# A nanobody against Clostridium ferrous iron transport protein A

This site on ferrous iron transport protein A from Clostridium poses a mixed chemical problem. A binder must cover exposed hydrophobic side chains while accommodating lysines, arginines and a terminal glutamate.

Target: MLPINLVKEGEIVEIQKLALKEDFAKRMMEIGLVAGNKITVVKNDGRCIIISIGESRFALDMTLARKIMIKE

Starting nanobody: QVQLQESGGGLVQAGGSLRLSCAASGYSISNYVMAWYRQAPGKEREFVAAISEDGFLIYADSVKGRFTISRDNAKNTVYLQMNSLKPEDTAVYYCAAIPTGDDDDDDYWGQGTQVTVSS

In silico complex, binder last:
Amino acid sequence: MLPINLVKEGEIVEIQKLALKEDFAKRMMEIGLVAGNKITVVKNDGRCIIISIGESRFALDMTLARKIMIKE
Amino acid sequence: QVQLQESGGGLVQAGGSLRLSCAASGYSISNYVMAWYRQAPGKEREFVAAISEDGFLIYADSVKGRFTISRDNAKNTVYLQMNSLKPEDTAVYYCAAIPTGDDDDDDYWGQGTQVTVSS
């Protein structure tokens, strides 16, 4: 598994797990960061990642992005 | 706790080669994503290469074909073979261990090793 901050712009990836404690992981799941969901990396400039989940876009800092583990 | 120590940096002429090592202690690195980053003066730290716990490899476009990451879990060590070095590869190189567990742990970082490539 790989952290999402290593994914290039334009890629569609599948979430494998969140490497977060249960309470924080549950909050992230509410926005659609759930194992098995596919998301798009809209932008990745090495400092910040913008992802798209359905019609919504979210900006993640690198600290959080390193905790979103995707299938290889 | 994982402690990481980089070595193998130095001064080298353009076109030359260096092999960096990152020795880990405390815990086995077999369950970590292991990565190299670099930071040149006045620039932000940038990704260089990574190897997943399953052996999947990723390289930054700027180093593809010139650098090779590898791991030796028996020696608890990660390597970066750097060939065809260019002056723009000049930076402090950092080894990182990225946890894959559910613990919300921070990444582990080494102190860095200086690589200087002269023209």

Structures and mutation outcomes here are both computed, not measured. Numbering is sequential along each chain, without an antibody scheme.

The nanobody's binding loops CDR1 and CDR2 meet the target around Leu2, Pro3 and Glu72, while CDR3 reaches Lys17, Lys21, Arg66 and Lys67. Each trial mutates the current lead, initially the starting nanobody.

## Trial 1

Binder aspartate 54 goes to serine and phenylalanine 56 to tyrosine. The predicted verdict is stabilizing for binding, and both carry forward. Ser54 hydrogen-bonds to target Glu72, where Asp54 brought a like charge. Tyr56 preserves the ring's packing against target Leu2 and Glu72. Relieved repulsion is a plausible cause, though neither mutation is isolated.

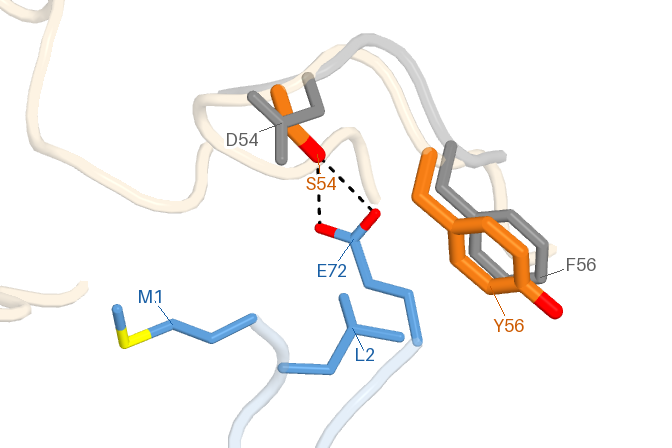
Aspartate 54 to serine and phenylalanine 56 to tyrosine, with old side chains gray, new ones orange, and target Met1, Leu2 and Glu72 blue. These views use one predicted model apiece and draw its polar contacts as dashes; the description keeps to bonds found in a majority of the models.

## Trial 2

Binder glutamate 53 goes to phenylalanine and aspartate 107 to glutamate. All told, the variant is predicted to bind far more weakly and is dropped. In the current lead, Glu53 hydrogen-bonds to the target's Met1 backbone, and Asp107 forms a salt bridge with target Arg66. Phenylalanine cannot supply that hydrogen bond, but the variant's placement is uncertain and either mutation could be responsible.

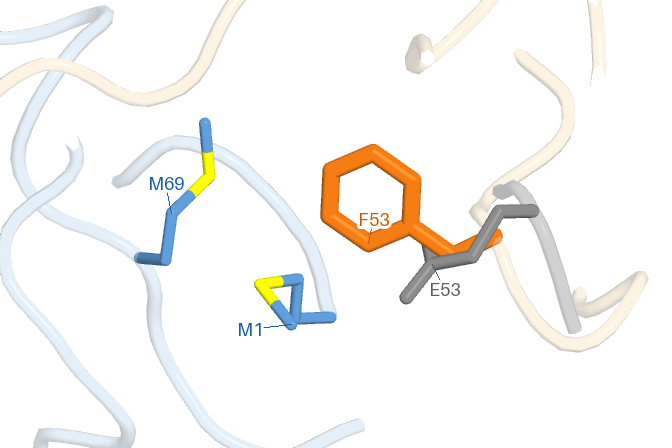
Glutamate 53 to phenylalanine, overlaid on the earlier pose, with target Met1 and Met69.

## Trial 3

Binder aspartate 104 goes to tryptophan. In the prediction, this variant seems to bind far less strongly than the current lead, which stays. Asp104 rests against target Leu20 and Lys21, whereas Trp104 cannot be placed reliably. Added bulk or lost negative charge may suit this lysine-rich surface poorly.

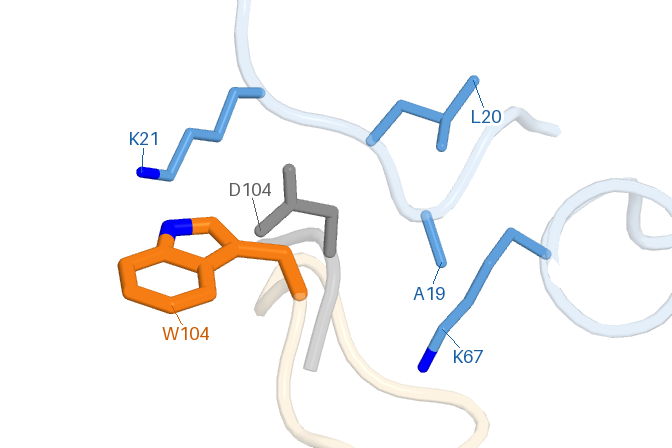
Aspartate 104 to tryptophan, with target Ala19, Leu20, Lys21 and Lys67.

## Trial 4

Binder proline 99 goes to isoleucine and aspartate 105 to valine. Set against the current lead, the variant is a much weaker predicted binder and is discarded. Pro99 only grazes target Met69, and Asp105 has a backbone hydrogen bond with target Lys67. The new geometry is unresolved, but two branched side chains might reshape CDR3.

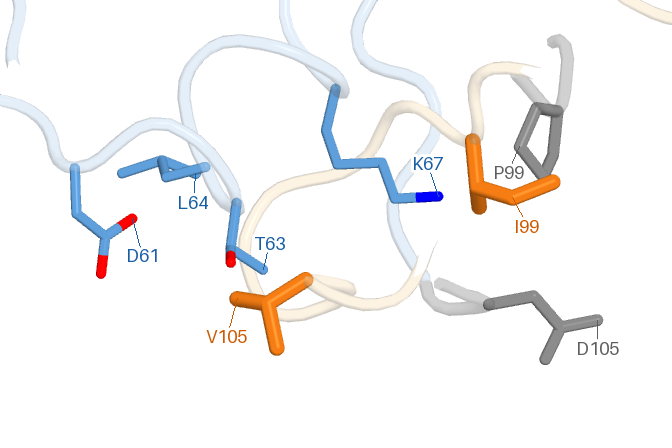
Proline 99 to isoleucine and aspartate 105 to valine, overlaid on the earlier pose, with target Thr63, Leu64 and Lys67.

## Trial 5

Binder serine 52 goes to glycine and aspartate 104 to leucine. Benchmarked against the current lead, the variant ranks far lower for predicted binding and is dropped. Glycine lacks the side chain with which Ser52 meets target Leu2 and Glu72, and leucine removes an acid beside target Lys21. Either loss could matter, and no dependable pose distinguishes them.

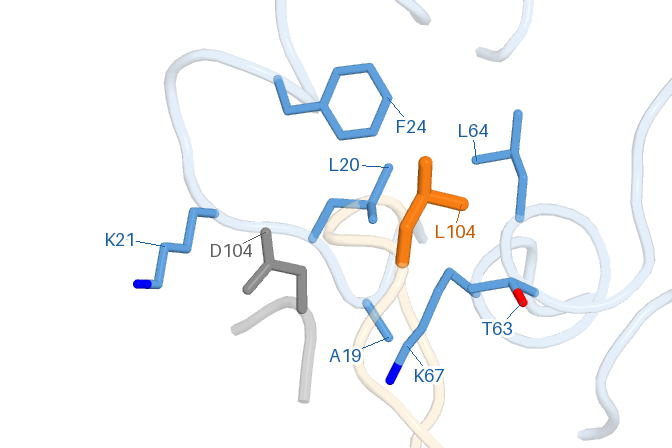
Aspartate 104 to leucine, overlaid on the earlier pose, with target Leu20, Lys21 and Lys67.

## Trial 6

Binder serine 54 goes to tyrosine and aspartate 105 to glutamine. The computed verdict is strongly destabilizing for binding, so neither is kept. The original residues hydrogen-bond to target Glu72 and Lys67, respectively. Tyrosine may be too large for serine's role, though the new contacts are unknown.

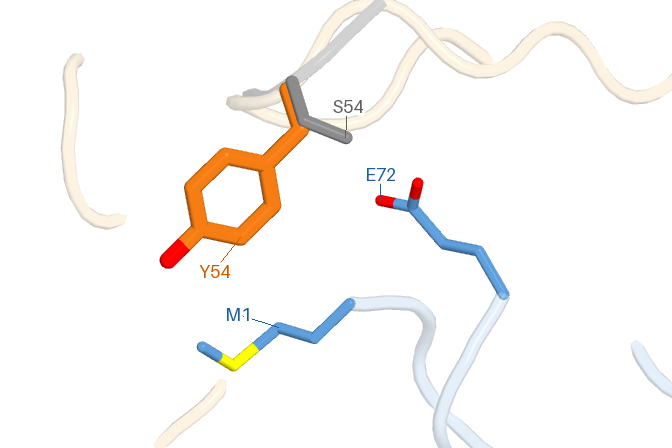
Serine 54 to tyrosine, overlaid on the earlier pose, with target Met1 and Glu72.

## Trial 7

Binder aspartate 103 goes to tyrosine. Overall, the variant is expected to bind more weakly and is set aside. Asp103 only brushes target Ala19, Leu20, Lys21 and Lys67, and the tyrosine's position is uncertain, so contacts explain little. Longer-range attraction to the lysines may be lost.

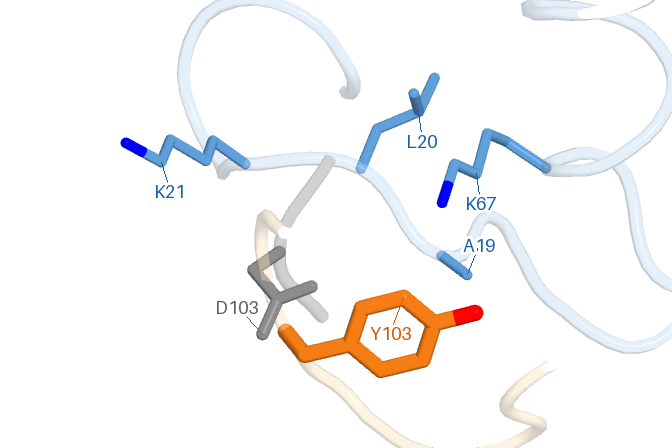
Aspartate 103 to tyrosine, with target Ala19, Leu20, Lys21 and Lys67.

## Trial 8

Binder serine 54 goes to lysine and aspartate 106 to arginine. As modelled, the variant appears to bind far less strongly than the current lead, which stands. Lysine could in principle replace serine's hydrogen bond to target Glu72 with a salt bridge, but no reliable pose supports this. Asp106 lightly touches target Lys67, which might repel an arginine.

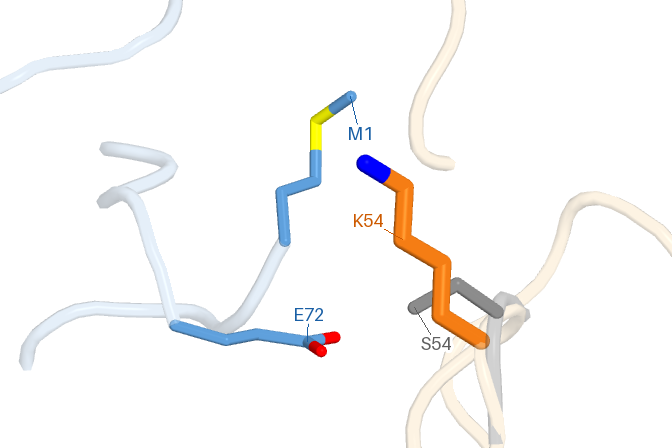
Serine 54 to lysine, with target Met1 and Glu72.

## Trial 9

Binder leucine 57 goes to threonine. Compared with the current lead, this is a stronger predicted binder, and it takes over. Neither residue makes a lasting target contact from this CDR2 position, so the contacts do not explain the gain.

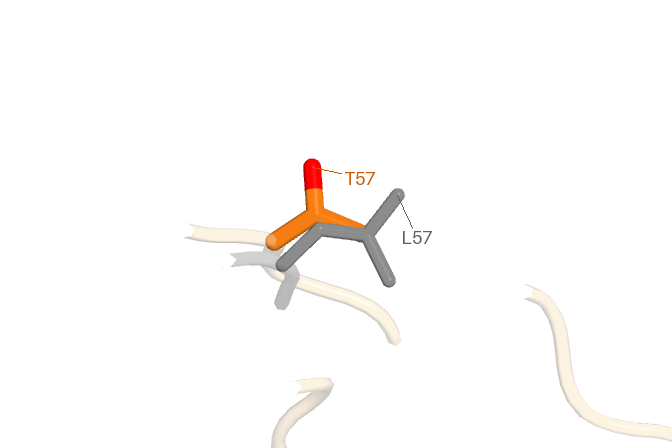
Leucine 57 to threonine, with no target residue near enough to draw.

## Trial 10

Binder alanine 50 goes to valine and aspartate 105 to glutamine. The variant ranks far below the current lead for predicted binding and is dropped. Ala50 skims target Leu6, where valine might crowd the interface. Glutamine might instead disturb the backbone hydrogen bond with target Lys67. The pose is too uncertain to tell.

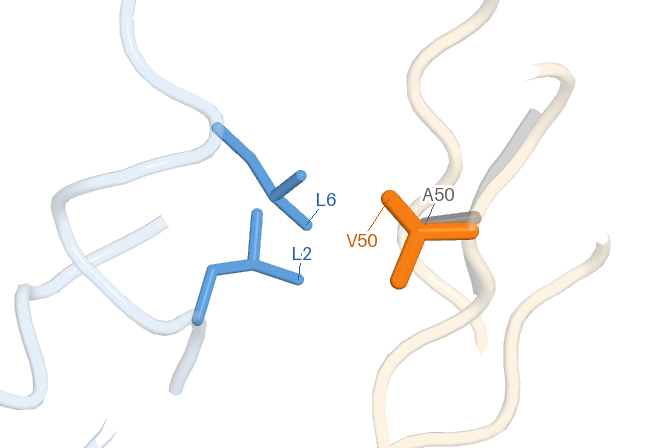
Alanine 50 to valine, with target Leu2 and Leu6.

## Trial 11

Binder glycine 101 goes to serine and aspartate 104 to glutamate. The modelled verdict is stabilizing for binding, and both are kept. Position 101 remains in marginal contact, while position 104 trades packing against target Leu20 for a backbone hydrogen bond with target Lys67.

Elsewhere, binder Tyr59 gains a backbone hydrogen bond with target Lys8. Binder Asp102 settles against target Ala19 and Leu20 but loses its salt bridge to target Lys17. The benefit may come from this broader rearrangement.

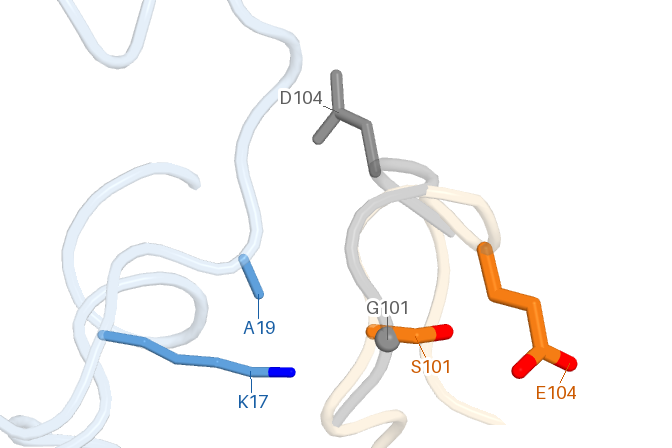
Glycine 101 to serine and aspartate 104 to glutamate, the old binder overlaid on the new pose, with target Lys17 and Ala19.

## Trial 12

Binder aspartate 105 goes to arginine and aspartate 106 to asparagine. Altogether, predicted binding is far weaker, and neither is kept. Position 105 retains its backbone hydrogen bond with target Lys67 but loses the one with Arg66. Position 106 shifts its faint contact from target Arg66 to Lys67, and binder Tyr59 loses its bond with target Lys8. Removing two acids and adding a cation probably works against this basic patch.

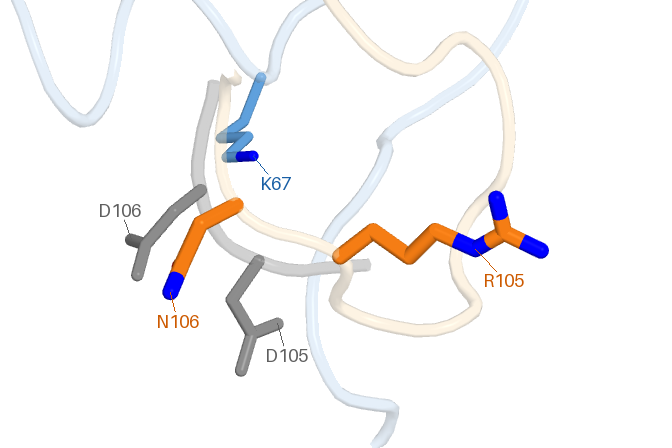
Aspartate 105 to arginine and aspartate 106 to asparagine, the old binder overlaid on the new pose, with target Lys67.

## Trial 13

Binder valine 33 goes to phenylalanine. The prediction suggests far weaker binding than for the current lead, so valine stays. Val33, in CDR1, nestles against target Leu2 and Pro3. The variant has no well-defined placement, perhaps because the ring does not fit.

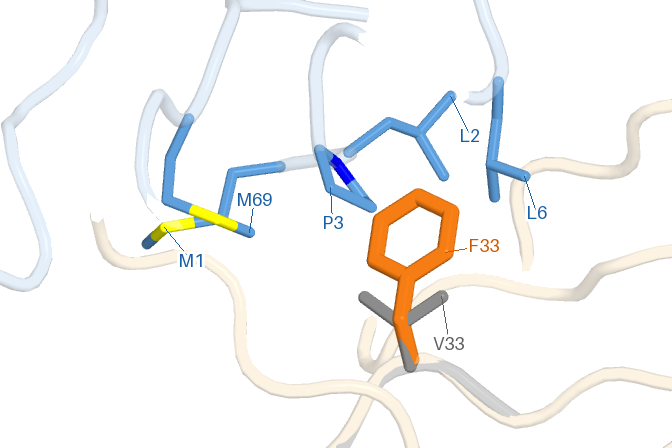
Valine 33 to phenylalanine, overlaid on the earlier pose, with target Leu2, Pro3 and Leu6.

## Trial 14

Binder serine 52 goes to asparagine. Set against the current lead, this is a weaker predicted binder and is dropped. Asn52 keeps the hydrogen bond to target Glu72, but both this position and binder Val33 lose their packing against target Leu2. Serine's small size seems to allow bonding and packing together.

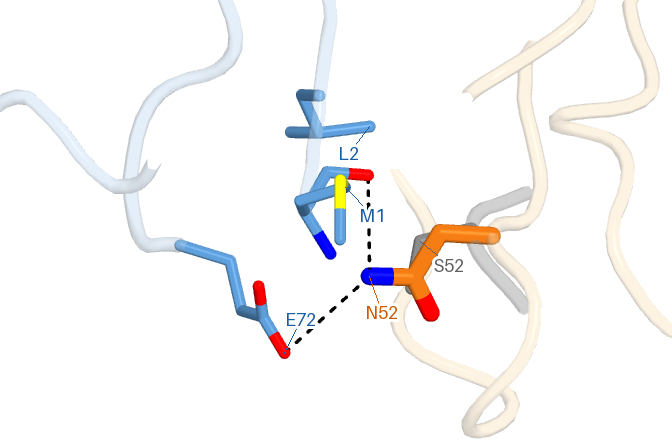
Serine 52 to asparagine, with target Met1, Leu2 and Glu72.

## Trial 15

Binder tyrosine 59 goes to aspartate and aspartate 102 to glutamate. Benchmarked against the current lead, the variant ranks higher for predicted binding and replaces it. Asp59 keeps the backbone hydrogen bond with target Lys8 and adds negative charge nearby. The longer Glu102 forms a salt bridge with target Lys17, still lying against Ala19 and Leu20 but giving up a backbone hydrogen bond with Lys21. Either mutation may contribute.

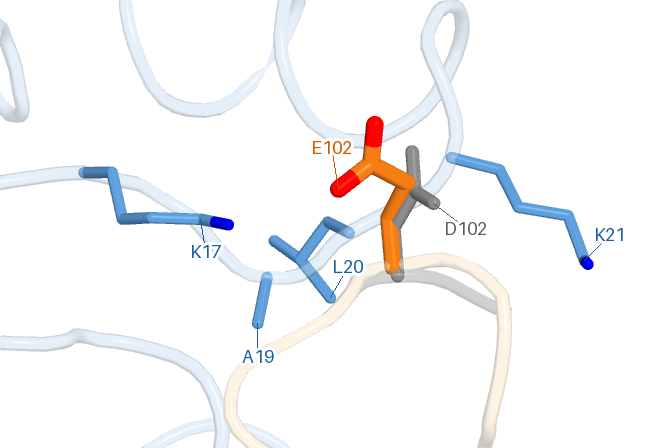
Aspartate 102 to glutamate, with target Lys17, Ala19, Leu20 and Lys21.

## Trial 16

Binder serine 54 goes to aspartate and glutamate 102 to aspartate. The predicted verdict is strongly destabilizing for binding, so the current lead stands. Asp54 again sets a like charge beside target Glu72. Asp102 regains the backbone bond with target Lys21 but loses the salt bridge to target Lys17. This agrees with trials 1 and 15 without separating the two effects.

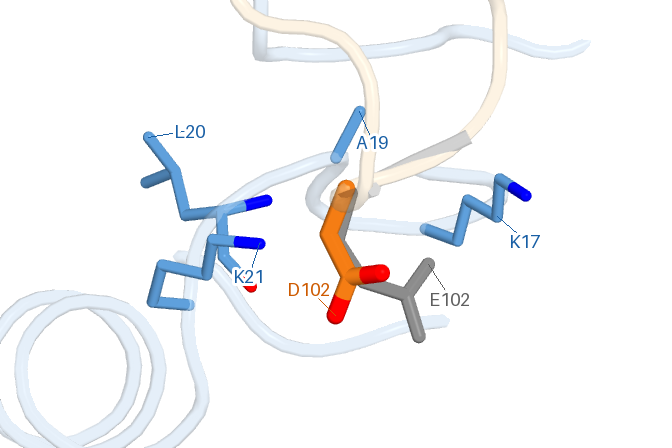
Glutamate 102 to aspartate, with target Lys17, Ala19, Leu20 and Lys21.

## The resulting design

The best design comes from trial 15 and is predicted to bind far better than the start, with a confidently modelled interface. Its new residues are Ser54, Tyr56, Thr57, Asp59, Ser101, Glu102 and Glu104.

Final nanobody: QVQLQESGGGLVQAGGSLRLSCAASGYSISNYVMAWYRQAPGKEREFVAAISESGYTIDADSVKGRFTISRDNAKNTVYLQMNSLKPEDTAVYYCAAIPTSEDEDDDYWGQGTQVTVSS

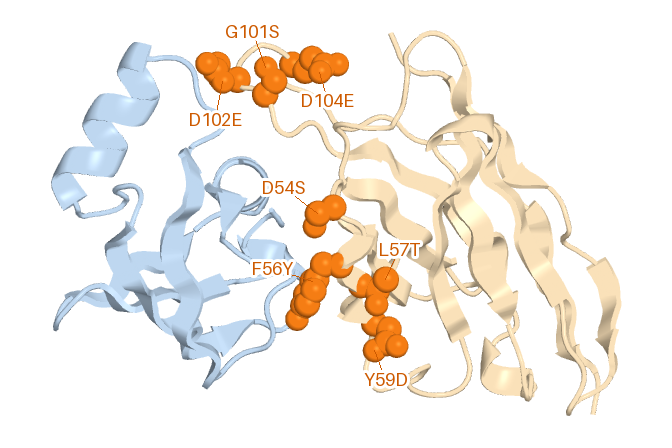
The final complex, with the target pale blue, the binder pale orange and side chains that differ from the start as orange spheres.

## What this target wants

The predictions favor hydrophobic cover for target Leu2, Pro3 and Leu6, supplied by binder Val33, Phe47, Tyr56, Ile58 and Ile98, with Thr100 against target Met1 and Met69. Beside target Glu72, they favor small, neutral hydrogen-bond donors at binder positions 52 and 54.

Acids meet the basic residues: binder Glu44, Asp61, Glu102 and Asp107 pair with target Arg47, Lys8, Lys17 and Arg66, respectively, although no trial isolates these bridges. Binder Glu104 and Asp105 add backbone hydrogen bonds with target Lys67.

The predictions disfavor extra bulk at binder positions 33 and 52 and aromatic replacements at 103 and 104. On the less direct evidence of paired mutations, they also argue against a charged or large residue at 54 and against giving up the acids at 105 and 106.